Fitting an antibody to a charged helical surface

Lysine and arginine make a surface awkward to bind. Their charged tips need water or a polar partner, while their long stems are greasy. The site considered here, on a probable molybdenum cofactor guanylyltransferase from Leptospira wolffii, mixes them with tyrosines and leucines across helices and loops. The binder is an antibody Fv, and every structure and change in binding described is computed, not measured.

Target sequence: MGSRDITRSIAGLILSGGYSSRMGRDKALLPFGKHHTFLSYTYYKLGRLIPSVFVSIRKDQEKTYSGLYPNYRFVSDEENGWEGPLKGILSLHSILKKEGREASVLVMPVDMPYVYSKTLSELILRFQASGKSVFYKTDEGLEPLCGLYDFSLLSSWQEEENRIEFSPKKRLENSTIECLELSTRERARFRNLNFPQDLKTKG

Starting antibody: VH: EVQLQESGPSLVKPSQTLSLTCSVTGDSVTNYPSSWIRKFPGNKLEYMGYILIDGEIDYHPSLKSRISITRDTSKNQHYLQLSSVTTEDTATYYCANFMGEYWGEGTLVTVSA VL: DIVLTQSPATLSVTPGDSVSLSCRASQSVYNRLHWYQQKSHESPRLLIKYASQSVSGIPSRFSGSGSGTDFTLSINSVETEDFGMYFCQQDTLATPTFGGGTKLEIK

Backbone model:
Amino acid sequence: MGSRDITRSIAGLILSGGYSSRMGRDKALLPFGKHHTFLSYTYYKLGRLIPSVFVSIRKDQEKTYSGLYPNYRFVSDEENGWEGPLKGILSLHSILKKEGREASVLVMPVDMPYVYSKTLSELILRFQASGKSVFYKTDEGLEPLCGLYDFSLLSSWQEEENRIEFSPKKRLENSTIECLELSTRERARFRNLNFPQDLKTKG
Amino acid sequence: EVQLQESGPSLVKPSQTLSLTCSVTGDSVTNYPSSWIRKFPGNKLEYMGYILIDGEIDYHPSLKSRISITRDTSKNQHYLQLSSVTTEDTATYYCANFMGEYWGEGTLVTVSA
Amino acid sequence: DIVLTQSPATLSVTPGDSVSLSCRASQSVYNRLHWYQQKSHESPRLLIKYASQSVSGIPSRFSGSGSGTDFTLSINSVETEDFGMYFCQQDTLATPTFGGGTKLEIK
């Protein structure tokens, strides 16, 4: 009675290609071992925790990705007034809301295939306890692309008339959320897939 | 053509540690999640634990205090250790990939005084 | 732990019969329910994955259906090589679990 389908109120979203970077898209199809790509391994790990997993793609890639992954559920970018990662996140939120689902969204980037399944499940467990968005704090602050956005928070952002801030990190810093700490072992896996950051590291 | 083969003792005394090896050919142990499953007398199967290709390990909660699964990529093997065995640990032990597409032949281990 | 209950425990049939084997989960496992066959003196063999997806090399007489908590393995026109044990297995949580099995035997 008490626990069965706690994951029905949560949908998973894999950010397979950032709007701002072709490297995110290239990373999704990089091999991970012999039998996986970054995308397929990420999908496998998240799917063990959450039954409804979606992959955020650009509209122009629908045929290619549907051909490669015919059993995956894709969300193409919606022209919705959002930029960057929020575009995909709010697109899924909108789709599920139209389907009558009040689902919170567990977001995961395709380029963190080493993150522990336990690290992801702690987001879910804390969300079930508090009902609020849950994120990990790193040495660089919150990690907005691997965390759980509660339905009410996403709804309030969707209803904004003047959308000025498109940084998920800055928005979360001004929101009521739950913050978790990473153990040393978790931290090593949470960040160890930032590939060459030479000219692109400005943070 | 992935092939898995268990090896180790067929008889272990109570309170000792059971140690089994899974030798893999046809692919690397790092290309598949590796798992150990056992079949008790009476045809009951128990999924004992696994190691993912990213190295994450998890164990059945009832075994967590006495099980260890490890791998050696240079030998292309993975291992099961089960400490403090009792006669209730008598079973056929299999190594397999996580999805159960490839199984070893199994090895019967009897725990008896 | 998610408990998988298989029924019947034993099913006696004549070759040519069509049969259905049941697996019920104590809580939803969505579509992450897999079926295995194990004949005497052999290792388990994956028959059906993700409730209903075919597995390469498995005869088409085997099919799966269901979602959530109720699942069925169907065998159209049982052949003599089909006798043995059948297990369901789920992998939605950290540790997979197996059902208790159904023995398919000749009548």
């Amino acid at each position: 009675m008490g626990s069965r389908d706690i994951t029905r109120s949560i949908a998973g979203l894999i950010l397979s290609g950032g709007y701002s970077s072709r490297m995110g898209r290239d990373k999704a199809l990089l091999p991970f071992g012999k039998h996986h790509t970054f995308l397929s391994y990420t999908y496998y790990k998240l799917g063990r925790l959450i039954p409804s997993v979606f992959v955020s793609i650009r509209k122009d890639q629908e045929k290619t990705y549907s051909g490669l992954y015919p059993n995956y559920r894709f969300v193409s970018d919606e022209e919705n007034g959002w930029e960057g990662p929020l575009k995909g996140i709010l697109s899924l939120h909108s789709i599920l809301k139209k389907e009558g689902r009040e689902a919170s969204v567990l977001v995961m980037p395709v380029d963190m295939p080493y993150v522990y399944s336990k690290t992801l499940s702690e987001l879910i467990l804390r969300f079930q306890a508090s009902g609020k968005s849950v994120f990990y704090k790193t040495d660089e602050g919150l990690e907005p692309l691997c965390g759980l956005y509660d339905f009410s928070l996403l709804s309030s952002w969707q209803e904004e008339e003047n959308r000025i801030e498109f940084s998920p990190k800055k928005r979360l810093e001004n929101s009521t959320i739950e913050c978790l700490e990473l153990s040393t072992r978790e931290r090593a896996r949470f960040r160890n897939l930032n590939f060459p950051q030479d000219l692109k590291t400005k943070g | 053509e992935v092939q898995l083969q268990e090896s180790g003792p067929s008889l272990v005394k109570p309170s000792q540690t059971l140690s089994l090896t899974c030798s893999v050919t046809g692919d690397s142990v790092t290309n598949y999640p590796s798992s150990w499953i056992r079949k008790f007398p009476g045809n009951k199967l128990e999924y004992m634990g696994y190691i993912l290709i990213d190295g994450e390990i998890d164990y059945h909660p009832s075994l967590k205090s006495r099980i260890s699964i490890t791998r050696d990529t240079s030998k292309n093997q993975h291992y099961l250790q089960l400490s403090s065995v009792t006669t209730e640990d008598t079973a056929t032990y299999y190594c397999a990939n996580f999805m159960g597409e490839y199984w070893g032949e199994g090895t019967l281990v009897t725990v008896s005084a | 732990d998610i408990v998988l209950t298989q029924s019947p425990a034993t099913l006696s049939v004549t070759p040519g019969d069509s049969v259905s084997l049941s697996c019920r989960a104590s809580q939803s496992v969505y579509n992450r329910l897999h079926w295995y066959q194990q004949k005497s003196h052999e290792s388990p063999r994956l028959l059906i994955k993700y409730a209903s997806q075919s597995v390469s090399g498995i005869p088409s007489r085997f099919s799966g259906s269901g979602s959530g908590t109720d699942f069925t393995l169907s065998i159209n026109s049982v052949e003599t090589e089909d006798f043995g044990m059948y297990f369901c297995q789920q992998d939605t949580l950290a540790t997979p679990t197996f059902g208790g099995g159904t023995k398919l035997e000749i009548k």

Residues are numbered sequentially along each chain, not by an antibody scheme. Each round alters the reference, meaning the best design so far, which at first is the starting antibody.

Round 1 tries heavy-chain p.Ile53Phe, which loses heavily to the reference on predicted affinity. In CDR-H2, Ile53 rests against the target's Phe32 and Tyr41. With phenylalanine there, the antibody cannot be placed reliably. The larger, rigid ring may not fit beside those aromatic neighbours.

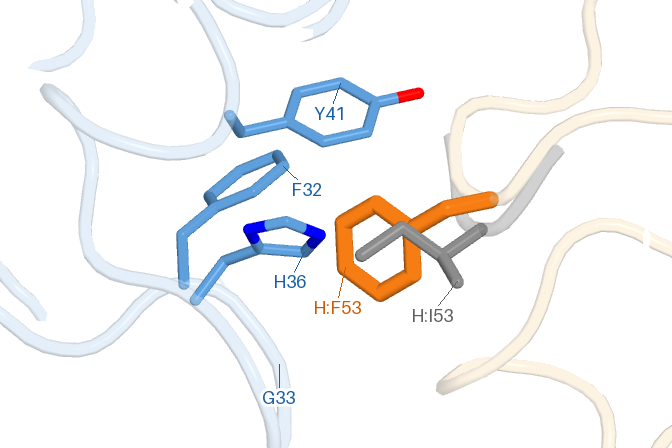
Heavy-chain p.Ile53Phe, with the old side chain gray, the new one orange, and target residues including Phe32 and Tyr41 blue. Only one of the repeated predictions is pictured each time, with dashes for its possible hydrogen bonds; the description keeps to bonds found in a majority of the models.

Round 2 builds heavy-chain p.Glu56Asp + light-chain p.Leu93Glu from the reference, giving a much weaker predicted binder. Heavy-chain Glu56 forms a salt bridge with target Lys45 and hydrogen bonds with target Ser117 and Lys118, while the light-chain Leu93 backbone bonds to target Arg48. The variant has no trustworthy pose. Shorter reach at position 56 or new charge at 93 could be responsible.

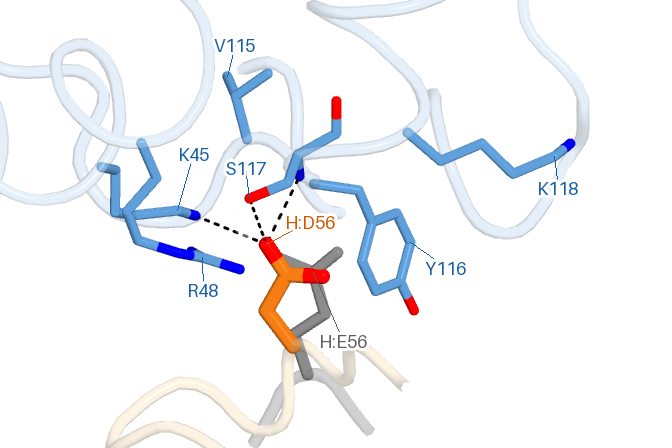
Heavy-chain p.Glu56Asp with target Lys45, Tyr116, Ser117 and Lys118.

In round 3, heavy-chain p.Asp54Gly + p.Phe98Leu is expected to lower affinity sharply. Asp54 pairs with the target's Lys45 and Arg189 and hydrogen bonds to its Tyr41, and Phe98 in CDR-H3 lies against target Tyr44. A carboxylate and a ring disappear together and no dependable complex emerges, so the blame cannot be divided.

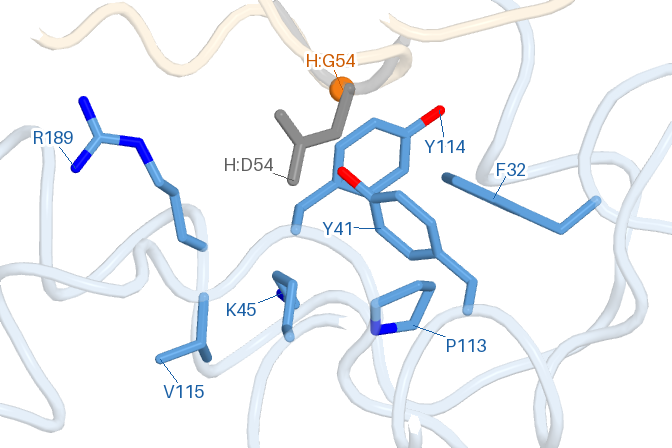
Heavy-chain p.Asp54Gly with target Tyr41, Lys45 and Arg189.

Round 4 tests heavy-chain p.Asn31Asp, which ties with the reference on modelled affinity. Both versions of this CDR-H1 residue lean on target Lys34 and hydrogen bond to its backbone, and the added charge forms no salt bridge. The heavy-chain Ile57 backbone gains a bond to target Lys118, without evident benefit. The starting antibody remains the reference.

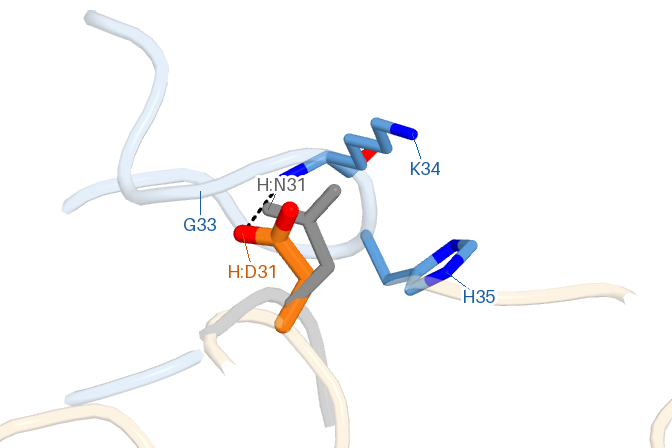
Heavy-chain p.Asn31Asp beside target Lys34 and His35.

Round 5 combines heavy-chain p.Asn31Asp + light-chain p.Leu93Phe, and the result is predicted to be the stronger binder. In CDR-L3, Leu93 offers just a backbone hydrogen bond to target Arg48. Phe93 bonds backbone to backbone with that arginine and also packs against it and the target's Leu49, Ser117, Lys118 and Ser121. Asp31 behaves as it does alone, where it ties, so the ring's broader packing probably explains the gain. Both swaps enter the reference.

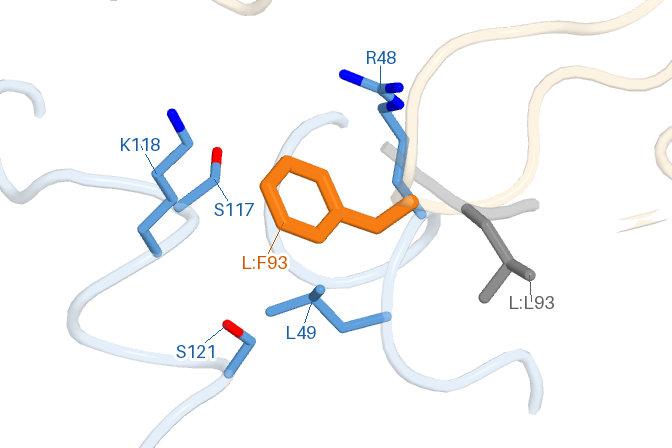
Light-chain p.Leu93Phe among target Arg48, Leu49, Lys118 and Ser121.

In round 6, heavy-chain p.Leu52Glu is expected to lower affinity. Leu52 in CDR-H2 only grazes the target, whereas glutamate hydrogen bonds to target Tyr41 and Tyr44 and forms a salt bridge with target Arg48. Those bonds may not repay the cost of stripping water from a charge. Light-chain Tyr30 and Phe93 also lose their packing against target Thr7 and Leu49, respectively.

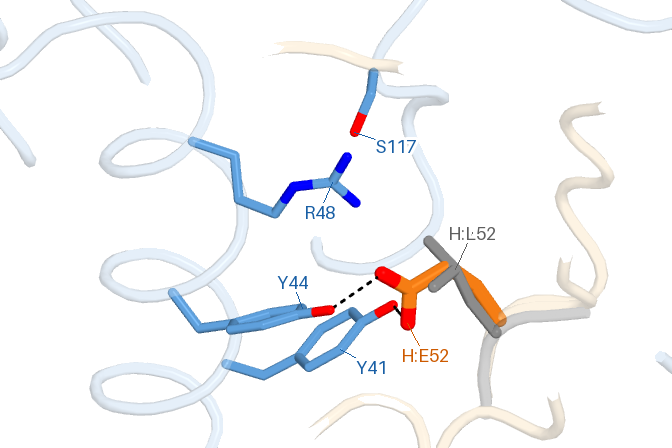
Heavy-chain p.Leu52Glu with target Tyr41, Tyr44 and Arg48.

Round 7 tries light-chain p.Thr92Phe, which beats the reference on computed affinity. Threonine hardly reaches target Arg48, but phenylalanine spreads over the target's Thr7, Arg48, Leu49 and Pro51. Covering this largely nonpolar patch with a CDR-L3 ring plausibly shields it from water. The swap is carried forward.

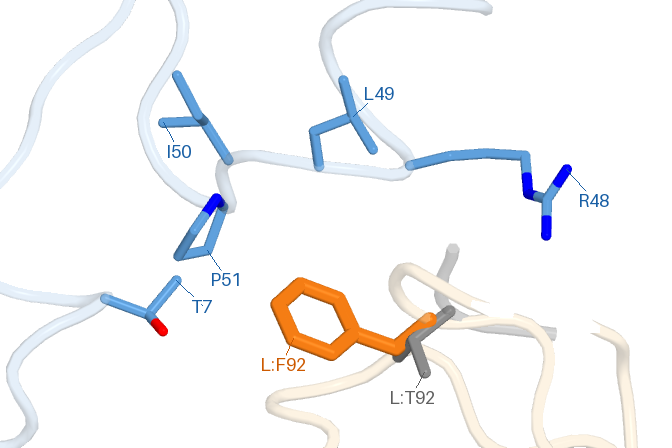
Light-chain p.Thr92Phe with target Thr7, Arg48, Leu49 and Pro51.

Round 8 puts heavy-chain p.Leu52Lys into the reference, making a far weaker predicted binder. Leu52 now sits against target Tyr44. Lysine finds no lasting partner, and the antibody docks differently. Repulsion from nearby target Arg48 is possible, but since glutamate also loses, the simpler inference is that this spot disfavors either charge.

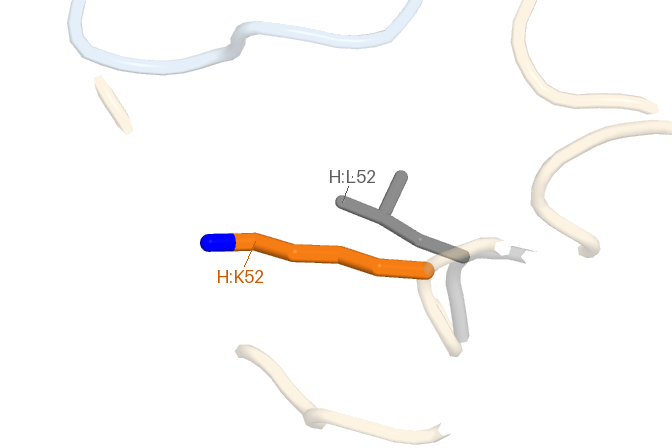
Heavy-chain p.Leu52Lys, with the old binder laid onto the new pose and no target residue near enough to draw.

In round 9, heavy-chain p.Gly55Gln is expected to reduce affinity. Gly55 in CDR-H2 skims target Arg189, and glutamine adds only glancing contact with target Lys202 and Gly203. Meanwhile, neighbouring heavy-chain Asp54 loses its salt bridge to Arg189, which may be the real cost.

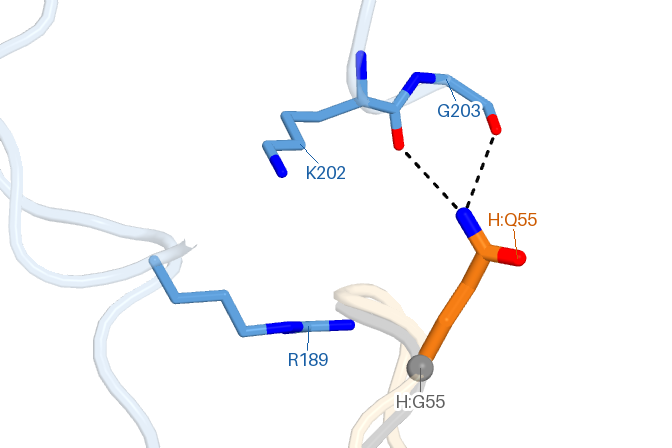
Heavy-chain p.Gly55Gln near target Arg189, Lys202 and Gly203.

Round 10 tests light-chain p.Ala94Leu, which wins against the reference on predicted affinity. The backbone bond to target Arg48 survives, and the longer CDR-L3 side chain reaches the target's Leu49, Ser117, Lys118 and Ser121. That packing apparently outweighs losses elsewhere: light-chain Tyr30 leaves target Thr7, and light-chain Asp91 and Phe92 give up contacts with Arg48. This variant becomes the reference.

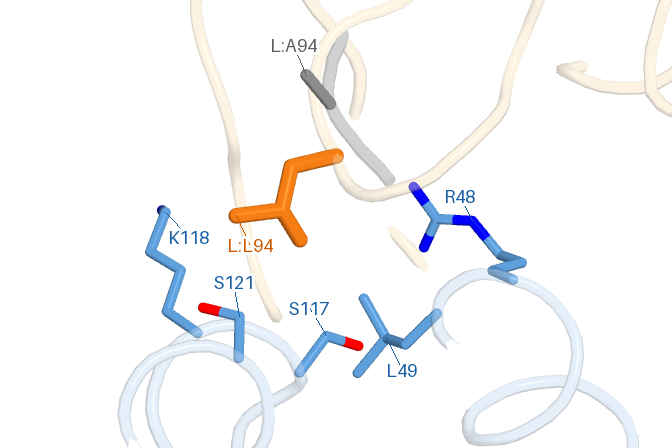
Light-chain p.Ala94Leu among target Leu49, Ser117, Lys118 and Ser121.

Round 11 makes heavy-chain p.Asp54Gly on its own, and the variant is modelled as a much weaker binder. Aspartate nestles against the target's Phe32, Tyr41 and Tyr114 while bridging its Lys45 and Arg189. Glycine offers only a backbone bond to Tyr41, and new hydrogen bonds elsewhere do not compensate. This swap could account for round 3, leaving the effect of heavy-chain p.Phe98Leu unknown.

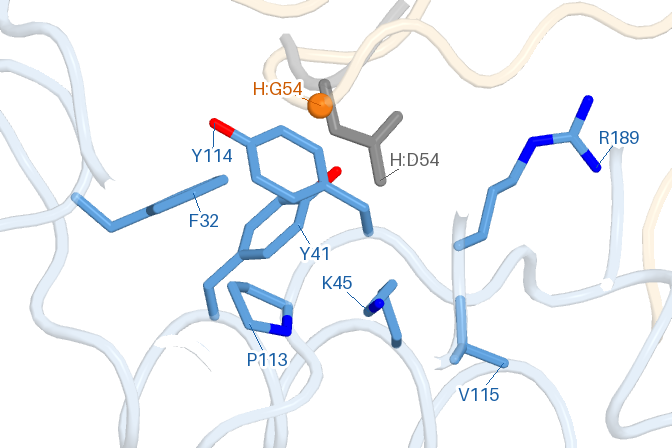
Heavy-chain p.Asp54Gly with target Phe32, Tyr41, Lys45, Tyr114 and Arg189.

In round 12, heavy-chain p.Asp54Phe is expected to cut affinity severely. A ring might seem at home among the target aromatics around Asp54, but it cannot replace the salt bridges to target Lys45 and Arg189 and may be too bulky. No reliable pose is available to check either idea.

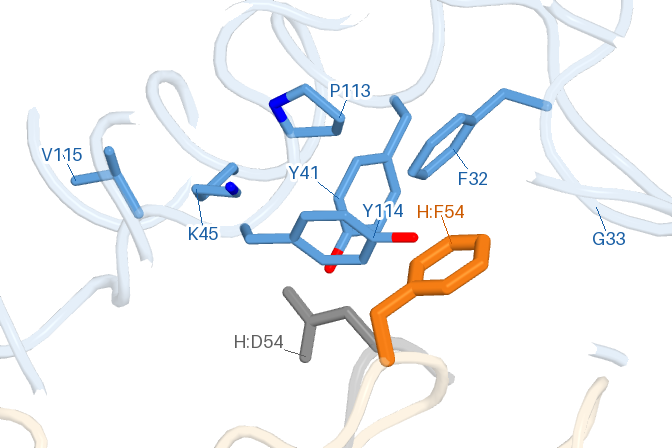
Heavy-chain p.Asp54Phe with target Phe32, Tyr41, Lys45 and Tyr114.

Round 13 tries light-chain p.Gln27Ile, which is about level with the reference on predicted affinity. The CDR-L1 glutamine brushes target Arg4. Isoleucine packs against that residue and target Ile6, while light-chain Ser28 and Tyr30 gain hydrogen bonds nearby. These contacts lie near the target's N terminus, which may be too mobile to reward them. The swap is not kept.

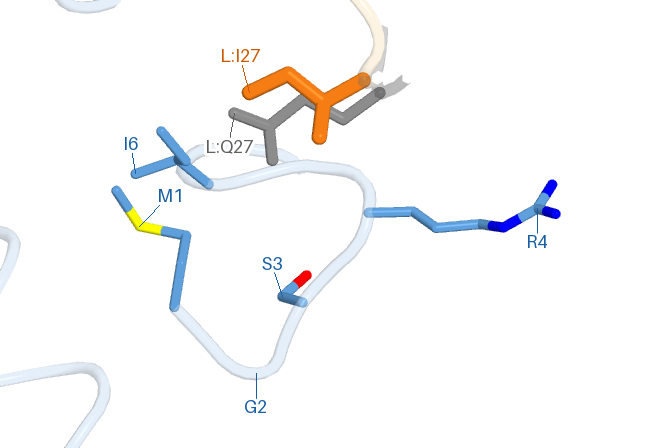
Light-chain p.Gln27Ile beside target Arg4 and Ile6.

Round 14 builds light-chain p.Arg32Asn from the reference, producing a far weaker predicted binder. Arg32 in CDR-L1 lies against target Arg48 despite their like charges, and asparagine scarcely reaches it. Arginines can stack, so the lost packing may matter more than the relieved repulsion. Elsewhere, heavy-chain Glu56 regains a salt bridge to target Lys45 that the reference lacks, while heavy-chain Lys64 approaches the similarly charged target Lys118.

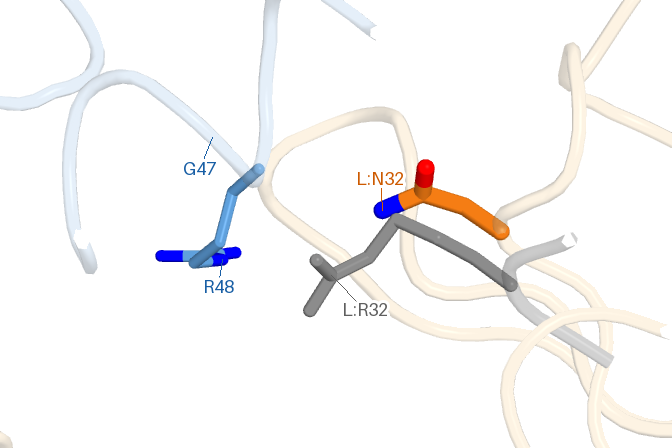
Light-chain p.Arg32Asn beside target Gly47 and Arg48.

In round 15, heavy-chain p.Asp54Asn is expected to lower affinity, though less drastically than glycine or phenylalanine. Asparagine keeps the aromatic packing and the hydrogen bond to target Tyr41, and adds a bond to the backbone of target Pro113. The salt bridges are gone, however. Together, the swaps here suggest that both shape and negative charge count.

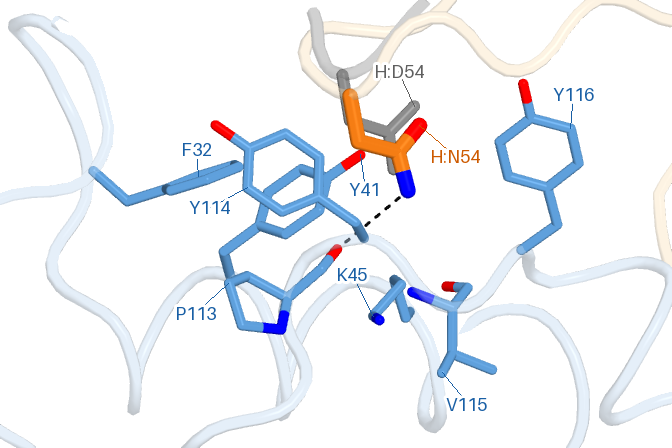
Heavy-chain p.Asp54Asn with target Tyr41, Lys45, Pro113 and Tyr114.

Round 16 tests heavy-chain p.Glu56Tyr, which falls far behind the reference on computed affinity. Glu56 lies along target Tyr116 and hydrogen bonds to the target's Ser117 side chain and the backbone of Ser117 and Lys118. A carboxylate suits such donors at the start of a helix. A bulky phenol probably cannot copy that arrangement, although the variant's placement is too uncertain to tell.

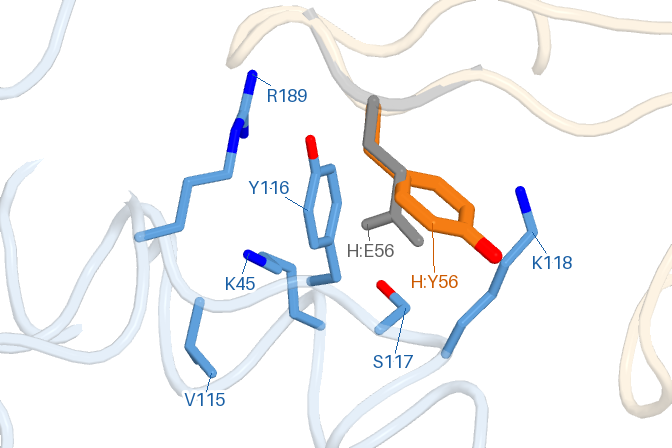
Heavy-chain p.Glu56Tyr, laid onto the earlier design's pose, with target Tyr116, Ser117 and Lys118.

Round 17 introduces heavy-chain p.Gly55Asp, and the predicted binding is neither clearly stronger nor weaker. Like glycine, aspartate only skims target Arg189, and light-chain Phe93 gains a backbone bond to target Arg48. Position 55 can therefore hold a side chain. Unlike glutamine, aspartate leaves the neighbouring Asp54 salt bridge intact, which may explain the difference. The reference stands.

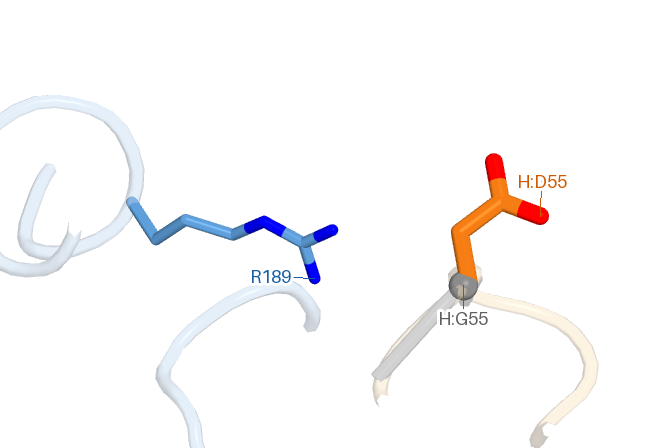
Heavy-chain p.Gly55Asp near target Arg189.

The best design overall comes from round 10 and carries heavy-chain p.Asn31Asp with light-chain p.Thr92Phe + p.Leu93Phe + p.Ala94Leu. It is predicted to bind far better than the starting antibody, and its interface is modelled with confidence.

Final antibody: VH: EVQLQESGPSLVKPSQTLSLTCSVTGDSVTDYPSSWIRKFPGNKLEYMGYILIDGEIDYHPSLKSRISITRDTSKNQHYLQLSSVTTEDTATYYCANFMGEYWGEGTLVTVSA VL: DIVLTQSPATLSVTPGDSVSLSCRASQSVYNRLHWYQQKSHESPRLLIKYASQSVSGIPSRFSGSGSGTDFTLSINSVETEDFGMYFCQQDFFLTPTFGGGTKLEIK

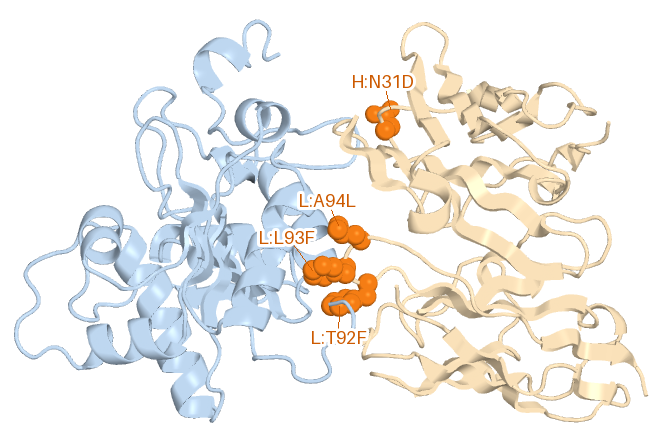
The whole final complex, with the target pale blue, the binder pale orange and the side chains that differ from the start as orange spheres.

The predictions favor a binder with an acidic CDR-H2 and a hydrophobic CDR-L3. On the heavy chain, that means Asp54 between target Lys45 and Arg189, Glu56 at the backbone of target Ser117 and Lys118, and aliphatic side chains at 52 and 53 beside the target's aromatics. On the light chain, it means large nonpolar residues at 92, 93 and 94 around target Leu49, with Phe93 reaching target Ile124 and Leu125 in the final model. Light-chain Arg32 is worth keeping against target Arg48.

They disfavor charge at heavy-chain 52, aromatic rings at heavy-chain 53, 54 or 56, glutamine at heavy-chain 55, and loss of the Asp54 carboxylate. Extra acids at heavy-chain 31 or 55 and isoleucine at light-chain 27 make little predicted difference. Although this site is rich in positive charge, the modelled gains come from keeping the acids that are already well placed and covering the nonpolar surface nearby.